Side-chain choices in a minibinder for a probable nicotinate-nucleotide adenylyltransferase

The starting design is a helical minibinder of 86 residues. It rests against a mostly helical surface of its target, a probable nicotinate-nucleotide adenylyltransferase from the Patescibacteria group.

Target sequence: MNILLFGGAFDPPHLGHQLVIEPAFELLPEIDELWLLPCYRHTFDKSLTPAPHRLAMCRLLIQHLSSTINHRLRLCPIEIEHQTGGSTYQTWQLLHQESLDITFSFLIGSDQLASFPKWGYYQLLLKAMPFYVYPRADYPMTPLLPGMTALSSPTQIITNISSSLIKTRLRQKLSVTTLLLKTINRYIQLHDLYSDSHF

Starting binder: RERAIELFRRFVEAEGEDFDELAEVFERFLDGLSPREERRLERRLERVLDDPERVERYWERFGASGGDDDLLAIILIDIEYLPPGQ

Computed backbone of the complex, before any changes:
Amino acid sequence: MNILLFGGAFDPPHLGHQLVIEPAFELLPEIDELWLLPCYRHTFDKSLTPAPHRLAMCRLLIQHLSSTINHRLRLCPIEIEHQTGGSTYQTWQLLHQESLDITFSFLIGSDQLASFPKWGYYQLLLKAMPFYVYPRADYPMTPLLPGMTALSSPTQIITNISSSLIKTRLRQKLSVTTLLLKTINRYIQLHDLYSDSHF
Amino acid sequence: RERAIELFRRFVEAEGEDFDELAEVFERFLDGLSPREERRLERRLERVLDDPERVERYWERFGASGGDDDLLAIILIDIEYLPPGQ
């Protein structure tokens, strides 16, 4: 069973995340499932929304996607449940110990390439599982280290949508209607997330 | 699965709502869950049922919206993930 891990804060999940998920299945027909892997906490990011809200919004994203993707899209809360320090190698060790018949791979954006050598145990990570790199606007698809594969096609939609852009627009009272799922936008409003009083 | 449906029936009937209207929405919600996520929802829903004030607060939120399927999904997800008093 082949599982593609998609790590991130998902704070909030947005259209940029959605536009990566479906092409991943198209370009990697060998993957059986894609798992959203929300991080526990950034050490220095006090603006990070509490994990229960981020998990809830990831569940809303999964519920929304088509039945084909919804059957193959899962939420993996392992980093939050084990309160990991943000080391993806530790996360792989936990997953590998629990799963005898599962082969993992990992999906990152091109915005992560320049800083990837700063990831804890990054050389061991590259030996442990394949990495796939999707393009992000303004971030080149280089350098690709051994064990990394570019995930691109001529019909791929590339955006600069980010959680920071979403939060900035919300703080400025600008619309995010086309950038977030309707249910995620309702969730944000019901729970008063990303109000300007926290910055 | 049957355990989750029974707990949801009790949740709906505690406020006199029509279970038959909501049952199909709930079953579609369950179809999107892993077995682990479903067991988590069961445990959380049991705890909510032990607290009549929480049951009432969730249904006040739902009733004010006219019973929107999206809002029911949000309520169930809040039950699954948020601590009491959220």
């Amino acid at each position: 069973m082949n599982i593609l891990l998609f790590g991130g804060a998902f704070d909030p999940p947005h259209l940029g995340h959605q536009l990566v998920i479906e092409p991943a299945f198209e370009l990697l027909p060998e993957i059986d499932e894609l798992w959203l892997l929300p991080c526990y906490r950034h050490t220095f990011d006090k603006s990070l929304t509490p994990a229960p809200h981020r998990l809830a919004m990831c569940r809303l994203l999964i519920q929304h996607l088509s039945s084909t993707i919804n059957h193959r899209l899962r939420l993996c809360p392992i980093e939050i449940e084990h309160q990991t320090g943000g080391s993806t190698y530790q996360t792989w060790q936990l997953l590998h110990q629990e799963s005898l018949d599962i082969t993992f791979s990992f999906l990152i954006g091109s915005d992560q390439l320049a800083s990837f050598p700063k990831w804890g145990y990054y050389q061991l990570l590259l030996k442990a599982m394949p990495f796939y790199v999707y393009p992000r606007a303004d971030y080149p698809m280089t350098p690709l280290l051994p064990g990394m594969t570019a995930l691109s096609s001529p019909t791929q939609i590339i955006t600069n949508i980010s959680s920071s852009l979403i939060k900035t627009r919300l703080r400025q009272k600008l619309s995010v209607t086309t950038l977030l799922l309707k249910t995620i936008n309702r969730y944000i409003q019901l729970h008063d997330l990303y109000s300007d009083s926290h910055f | 699965r049957e355990r989750a449906i029974e707990l949801f029936r009790r949740f709906v009937e505690a406020e006199g709502e029509d279970f038959d209207e909501l049952a199909e929405v709930f079953e579609r919600f369950l179809d999107g869950l892993s077995p682990r996520e479903e067991r988590r929802l069961e445990r959380r829903l049991e705890r909510v049922l032990d607290d009549p004030e929480r049951v009432e607060r969730y249904w006040e939120r739902f009733g004010a919206s006219g019973g929107d399927d999206d809002l029911l999904a949000i309520i169930l997800i809040d039950i699954e993930y948020l601590p009491p008093g959220q």

All structures and binding effects here are model predictions, and experiments might show something different.

The binder's fifth helix supplies much of the interface, with I74, I77 and Y81 lying across a target surface that includes L55, A56, R59, L60, Y187 and L190. Binder R36, E37 and D68 form salt bridges with target E81, R59 and R186, respectively. Each candidate is compared with the parent, meaning the best design so far.

We begin with I74→A in the fifth helix, where the isoleucine packs against target L60, Y187 and L190. After this replacement, the predicted affinity for the target is lower. The candidate cannot be placed reliably on the target, but alanine is probably too short to cover the same hydrophobic surface. The parent keeps I74.

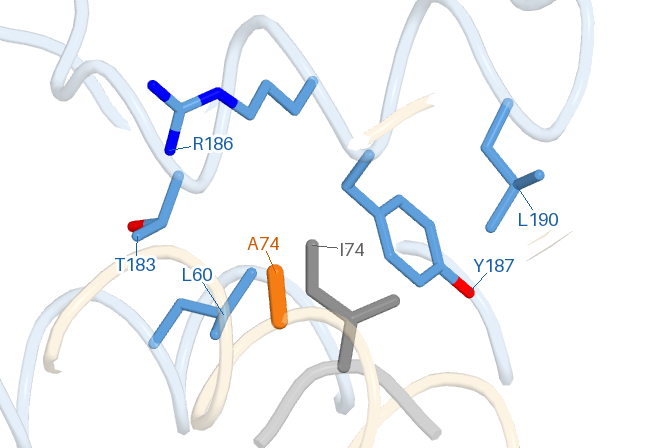
I74→A near target L60, Y187 and L190, with the old side chain gray, the new one orange and target residues blue. The close-ups each come from a single predicted structure, whose polar contacts are dashed; the discussion ignores those that don't recur across predictions.

D68→E lengthens a binder loop residue that forms a salt bridge with target R186. It is likely a setback, and D68 stays. The bound arrangement is uncertain, and since both side chains carry the same charge, the known contacts do not explain the loss.

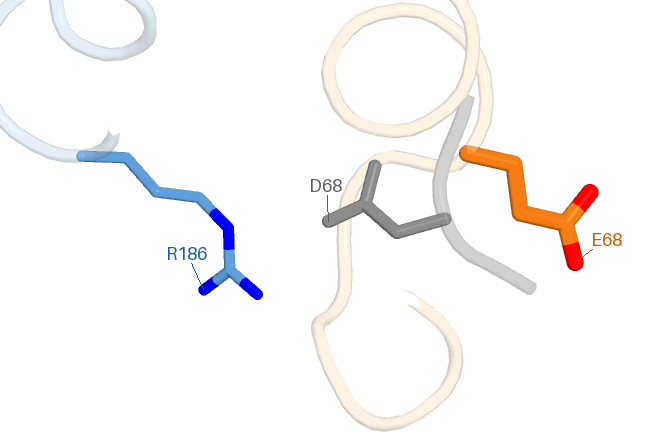
D68→E beside target R186.

Let's talk about L71→E, at a fifth-helix leucine that only grazes target R186 and L190. It greatly helps predicted binding, and this candidate becomes the parent. E71 takes over from D68 as the salt-bridge partner of R186. Binder I74 shifts from target L60 and Y187 to T183, while binder R61 settles against L190, close to the like-charged R186. An acid plausibly suits this spot because it complements an arginine of which leucine makes little use.

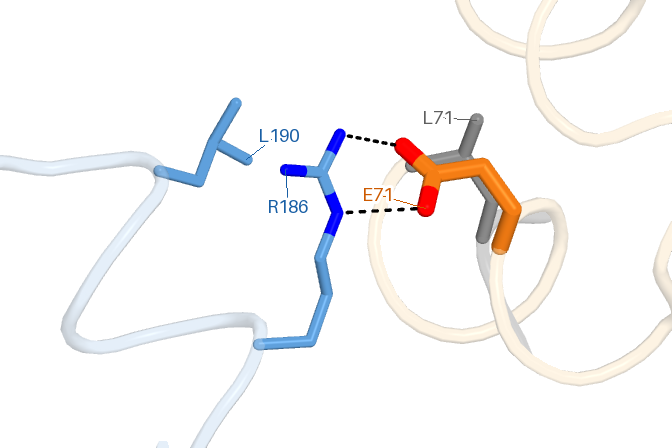
L71→E with target R186 and L190.

E37→F puts an aromatic ring in the third helix, where the glutamate pairs with target R59. With this change, the computed affinity is far lower, so E37 is retained. No dependable pose emerges. Losing the charge pair may be costly, and the rigid ring may also fit poorly.

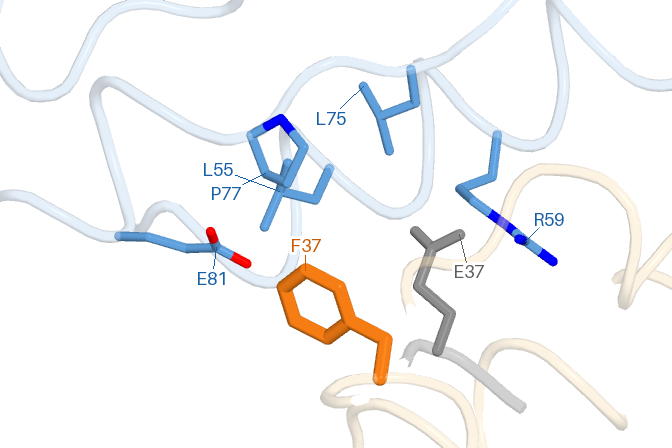
E37→F among target L55, R59, L75, P77 and E81.

E71→W exchanges the binder's salt-bridge partner for target R186 for a tryptophan. This is likely a major setback, and the parent stands. The ring lies against R186 and binder D68 pairs with target K182, but binder Y81 loses a hydrogen bond to R59 and L82 leaves P52. Packing against the arginine seems a poor substitute for matching its charge.

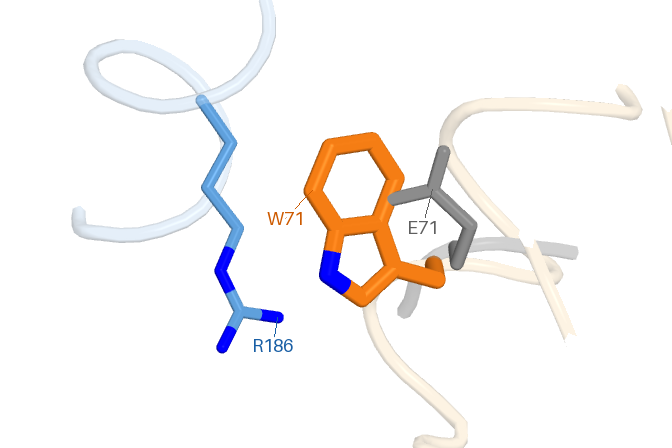
E71→W next to target R186.

Consider V12→A, in the first helix, where valine has no lasting contact with the target. It leaves predicted binding about the same and is not carried forward. Alanine makes no consistent contact either, as expected for a position outside the interface.

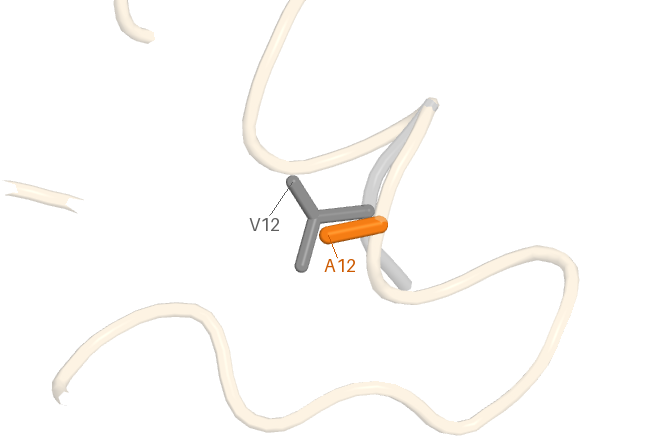
V12→A, with no target residue near enough to draw.

D78→L replaces a fifth-helix aspartate that hydrogen-bonds to target H191. After the swap, the modelled affinity is much lower, and the leucine is dropped. How this candidate would sit is unclear. Leucine is branched much like aspartate, but its side chain cannot hydrogen-bond, which suggests that the histidine needs a polar partner.

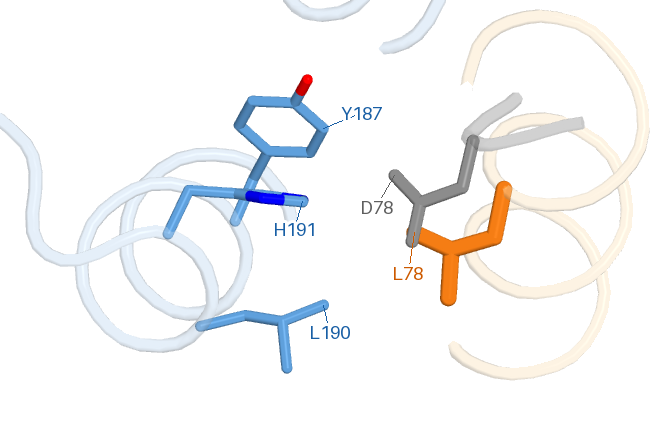
D78→L with target Y187, L190 and H191.

F29→N/E71→W alters both a second-helix phenylalanine resting on target Q63 and the glutamate paired with target R186. The combination is likely a large step backward, and neither replacement is kept. N29 only brushes Q63, W71 lies against R186 and L190, and binder D68 resumes its bridge to R186. Because E71→W is already very unfavorable alone, we cannot tell what F29→N contributes.

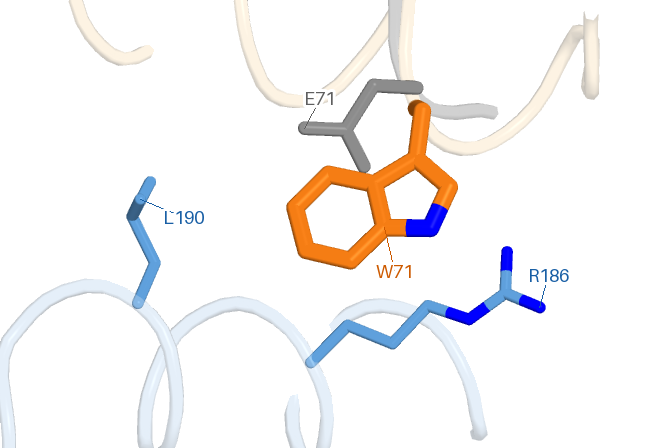
The E71→W replacement of this pair, with target R186 and L190.

Now take D78→E, which adds a methylene to the acid that hydrogen-bonds to target H191. It helps binding in the model, so the parent now carries E71 and E78. The bond to H191 persists, although target R59 loses its salt bridge with binder E37 and its hydrogen bonds with Y81 and the G32 backbone. The longer side chain may reach the histidine more comfortably, but the contacts alone do not account for the gain.

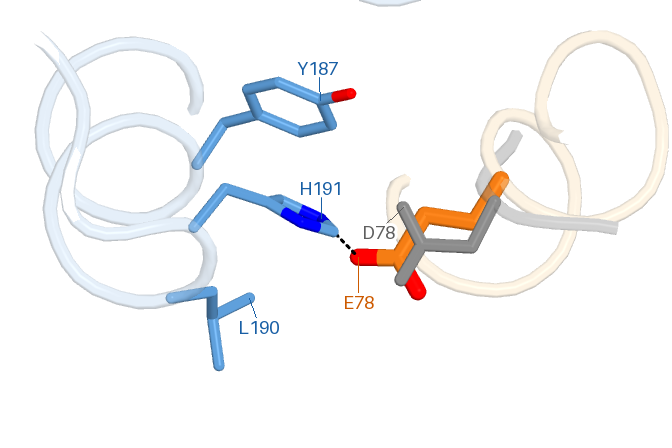
D78→E with target Y187, L190 and H191.

G32→N gives a side chain to a second-helix glycine that lightly touches target R59, I62 and R74. Afterward, the predicted affinity is essentially unchanged, and glycine stays. N32 hydrogen-bonds to target Q63, S66 and H71, and binder E78 packs against H191. Exposed polar groups already bond to water, so the new bonds may bring little net benefit.

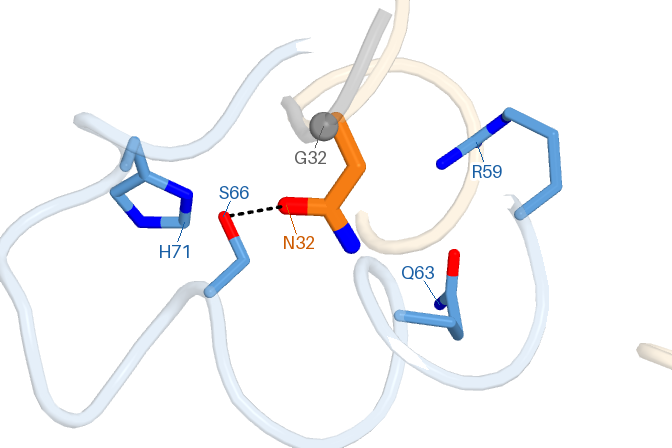
G32→N among target R59, Q63, S66 and H71.

G32→E/E37→N changes that same glycine along with binder E37, which in this parent only skims target R59 and L75. The pair is likely a setback and is set aside. E32 hydrogen-bonds to target S66 and H71, and E78 again packs against H191, while N37 has no stable target contact. Removing the acid at 37, near R59, could be the cost, but neither replacement is tested alone.

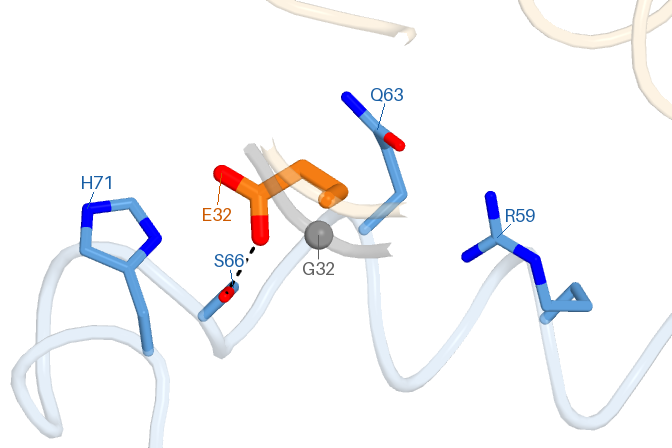
The G32→E replacement of this pair, with target R59, Q63, S66 and H71.

Let's look at E71→R/I77→L, both in the fifth helix. The glutamate bridges to target R186, and the isoleucine covers target A56, R59 and L60. Together the replacements badly hurt predicted binding, and the parent is unchanged. There is no trustworthy pose to inspect. Repulsion between R71 and R186 would fit the other results at 71, though the leucine's share remains unknown.

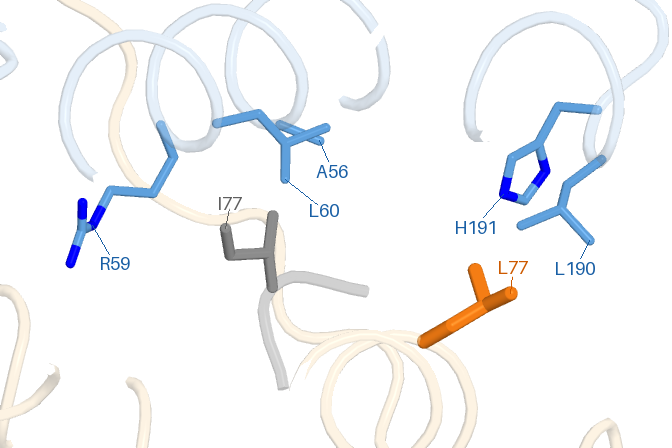
I77→L laid onto the parent's pose, with target A56, R59, L60, L190 and H191.

Y81→R replaces the fifth-helix tyrosine that lies across target L55, A56, R59 and L75. After this replacement, the expected affinity is far lower, so tyrosine remains. Of that packing, arginine retains only L55, and it brings its positive charge close to R59. Binder L82 also loses target P52. Poorer packing and repulsion probably outweigh the gains elsewhere: salt bridges from binder E37 to R59 and D70 to K182, and a hydrogen bond from the F29 backbone to Q63.

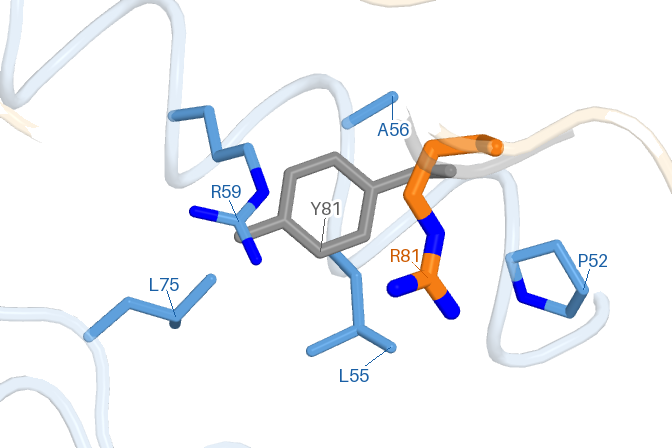
Y81→R among target P52, L55, A56, R59 and L75.

R28→L changes a second-helix arginine in marginal contact with target Q63. It is likely a wash and is not adopted. Leucine finds no regular partner on the target, although the binder's G32 backbone regains its hydrogen bond to R59. Position 28 appears too peripheral to matter much.

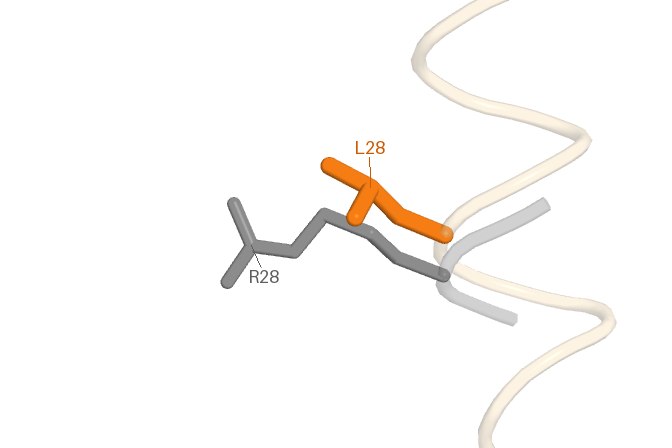
R28→L, with no target residue close enough to show.

Turn to E71→I, which puts a branched hydrocarbon in place of the acid paired with target R186. It sharply weakens predicted binding, and E71 stays. The candidate's placement is unresolved, but isoleucine, like leucine, tryptophan and arginine, offers R186 no negative charge, which is the simplest explanation.

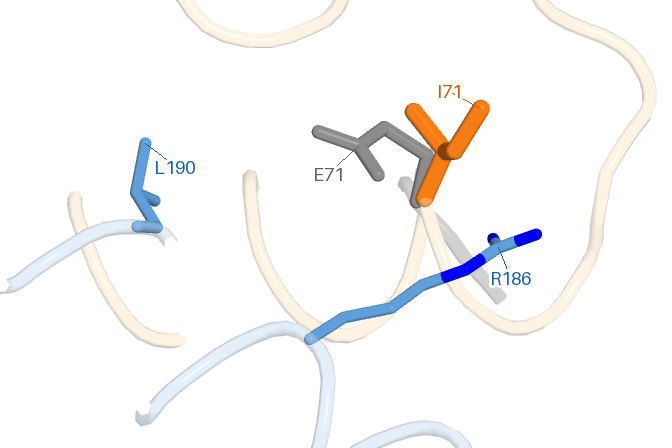
E71→I with target R186 and L190.

A73→L/I77→A enlarges one fifth-helix residue and shrinks another a turn away. A73 has no sustained target contact, whereas I77 packs against target A56, R59 and L60. After both replacements, the predicted affinity is higher, and both are kept. A77 still meets the same residues, and L73 just reaches L60. Binder F29 now packs against R59 as Y81 leaves it, and the F29 and G32 backbones hydrogen-bond to Q63 and R59, respectively. Redistributing bulk may let the helices seat better, but neither replacement can be credited separately.

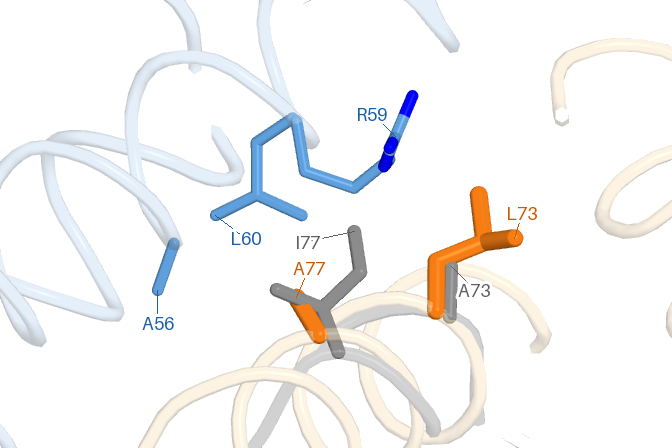
A73→L/I77→A with target A56, R59 and L60.

The best design overall carries L71→E/A73→L/I77→A/D78→E. It is predicted to bind far better than the start, with a confidently modelled interface.

Final binder: RERAIELFRRFVEAEGEDFDELAEVFERFLDGLSPREERRLERRLERVLDDPERVERYWERFGASGGDDDELLIILAEIEYLPPGQ

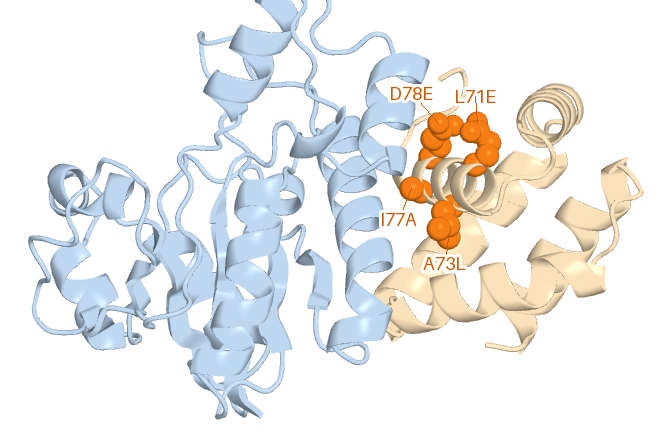
The whole final complex, with the target pale blue, the binder pale orange and side chains that differ from the start as orange spheres.

Against this target, the predictions favor a helix that combines well-placed acids with hydrophobic packing. The clearest preference is for glutamate at binder position 71, opposite target R186. Position 78 favors a hydrogen-bonding acid for H191, with glutamate ahead of aspartate, and position 37 does best keeping its glutamate near R59, a salt bridge present in the final design. For packing, the predictions favor isoleucine over alanine at 74 and tyrosine at 81 against target L55, A56 and L75. A small residue serves at 77, at least with leucine at 73.

The predictions argue against trading the acids at 37, 71 or 78 for hydrophobic side chains, putting arginine at 81 beside target R59, or lengthening D68 as tested in the starting design. The single replacements at binder positions 12, 28 and 32 make little computed difference, even when they add hydrogen bonds.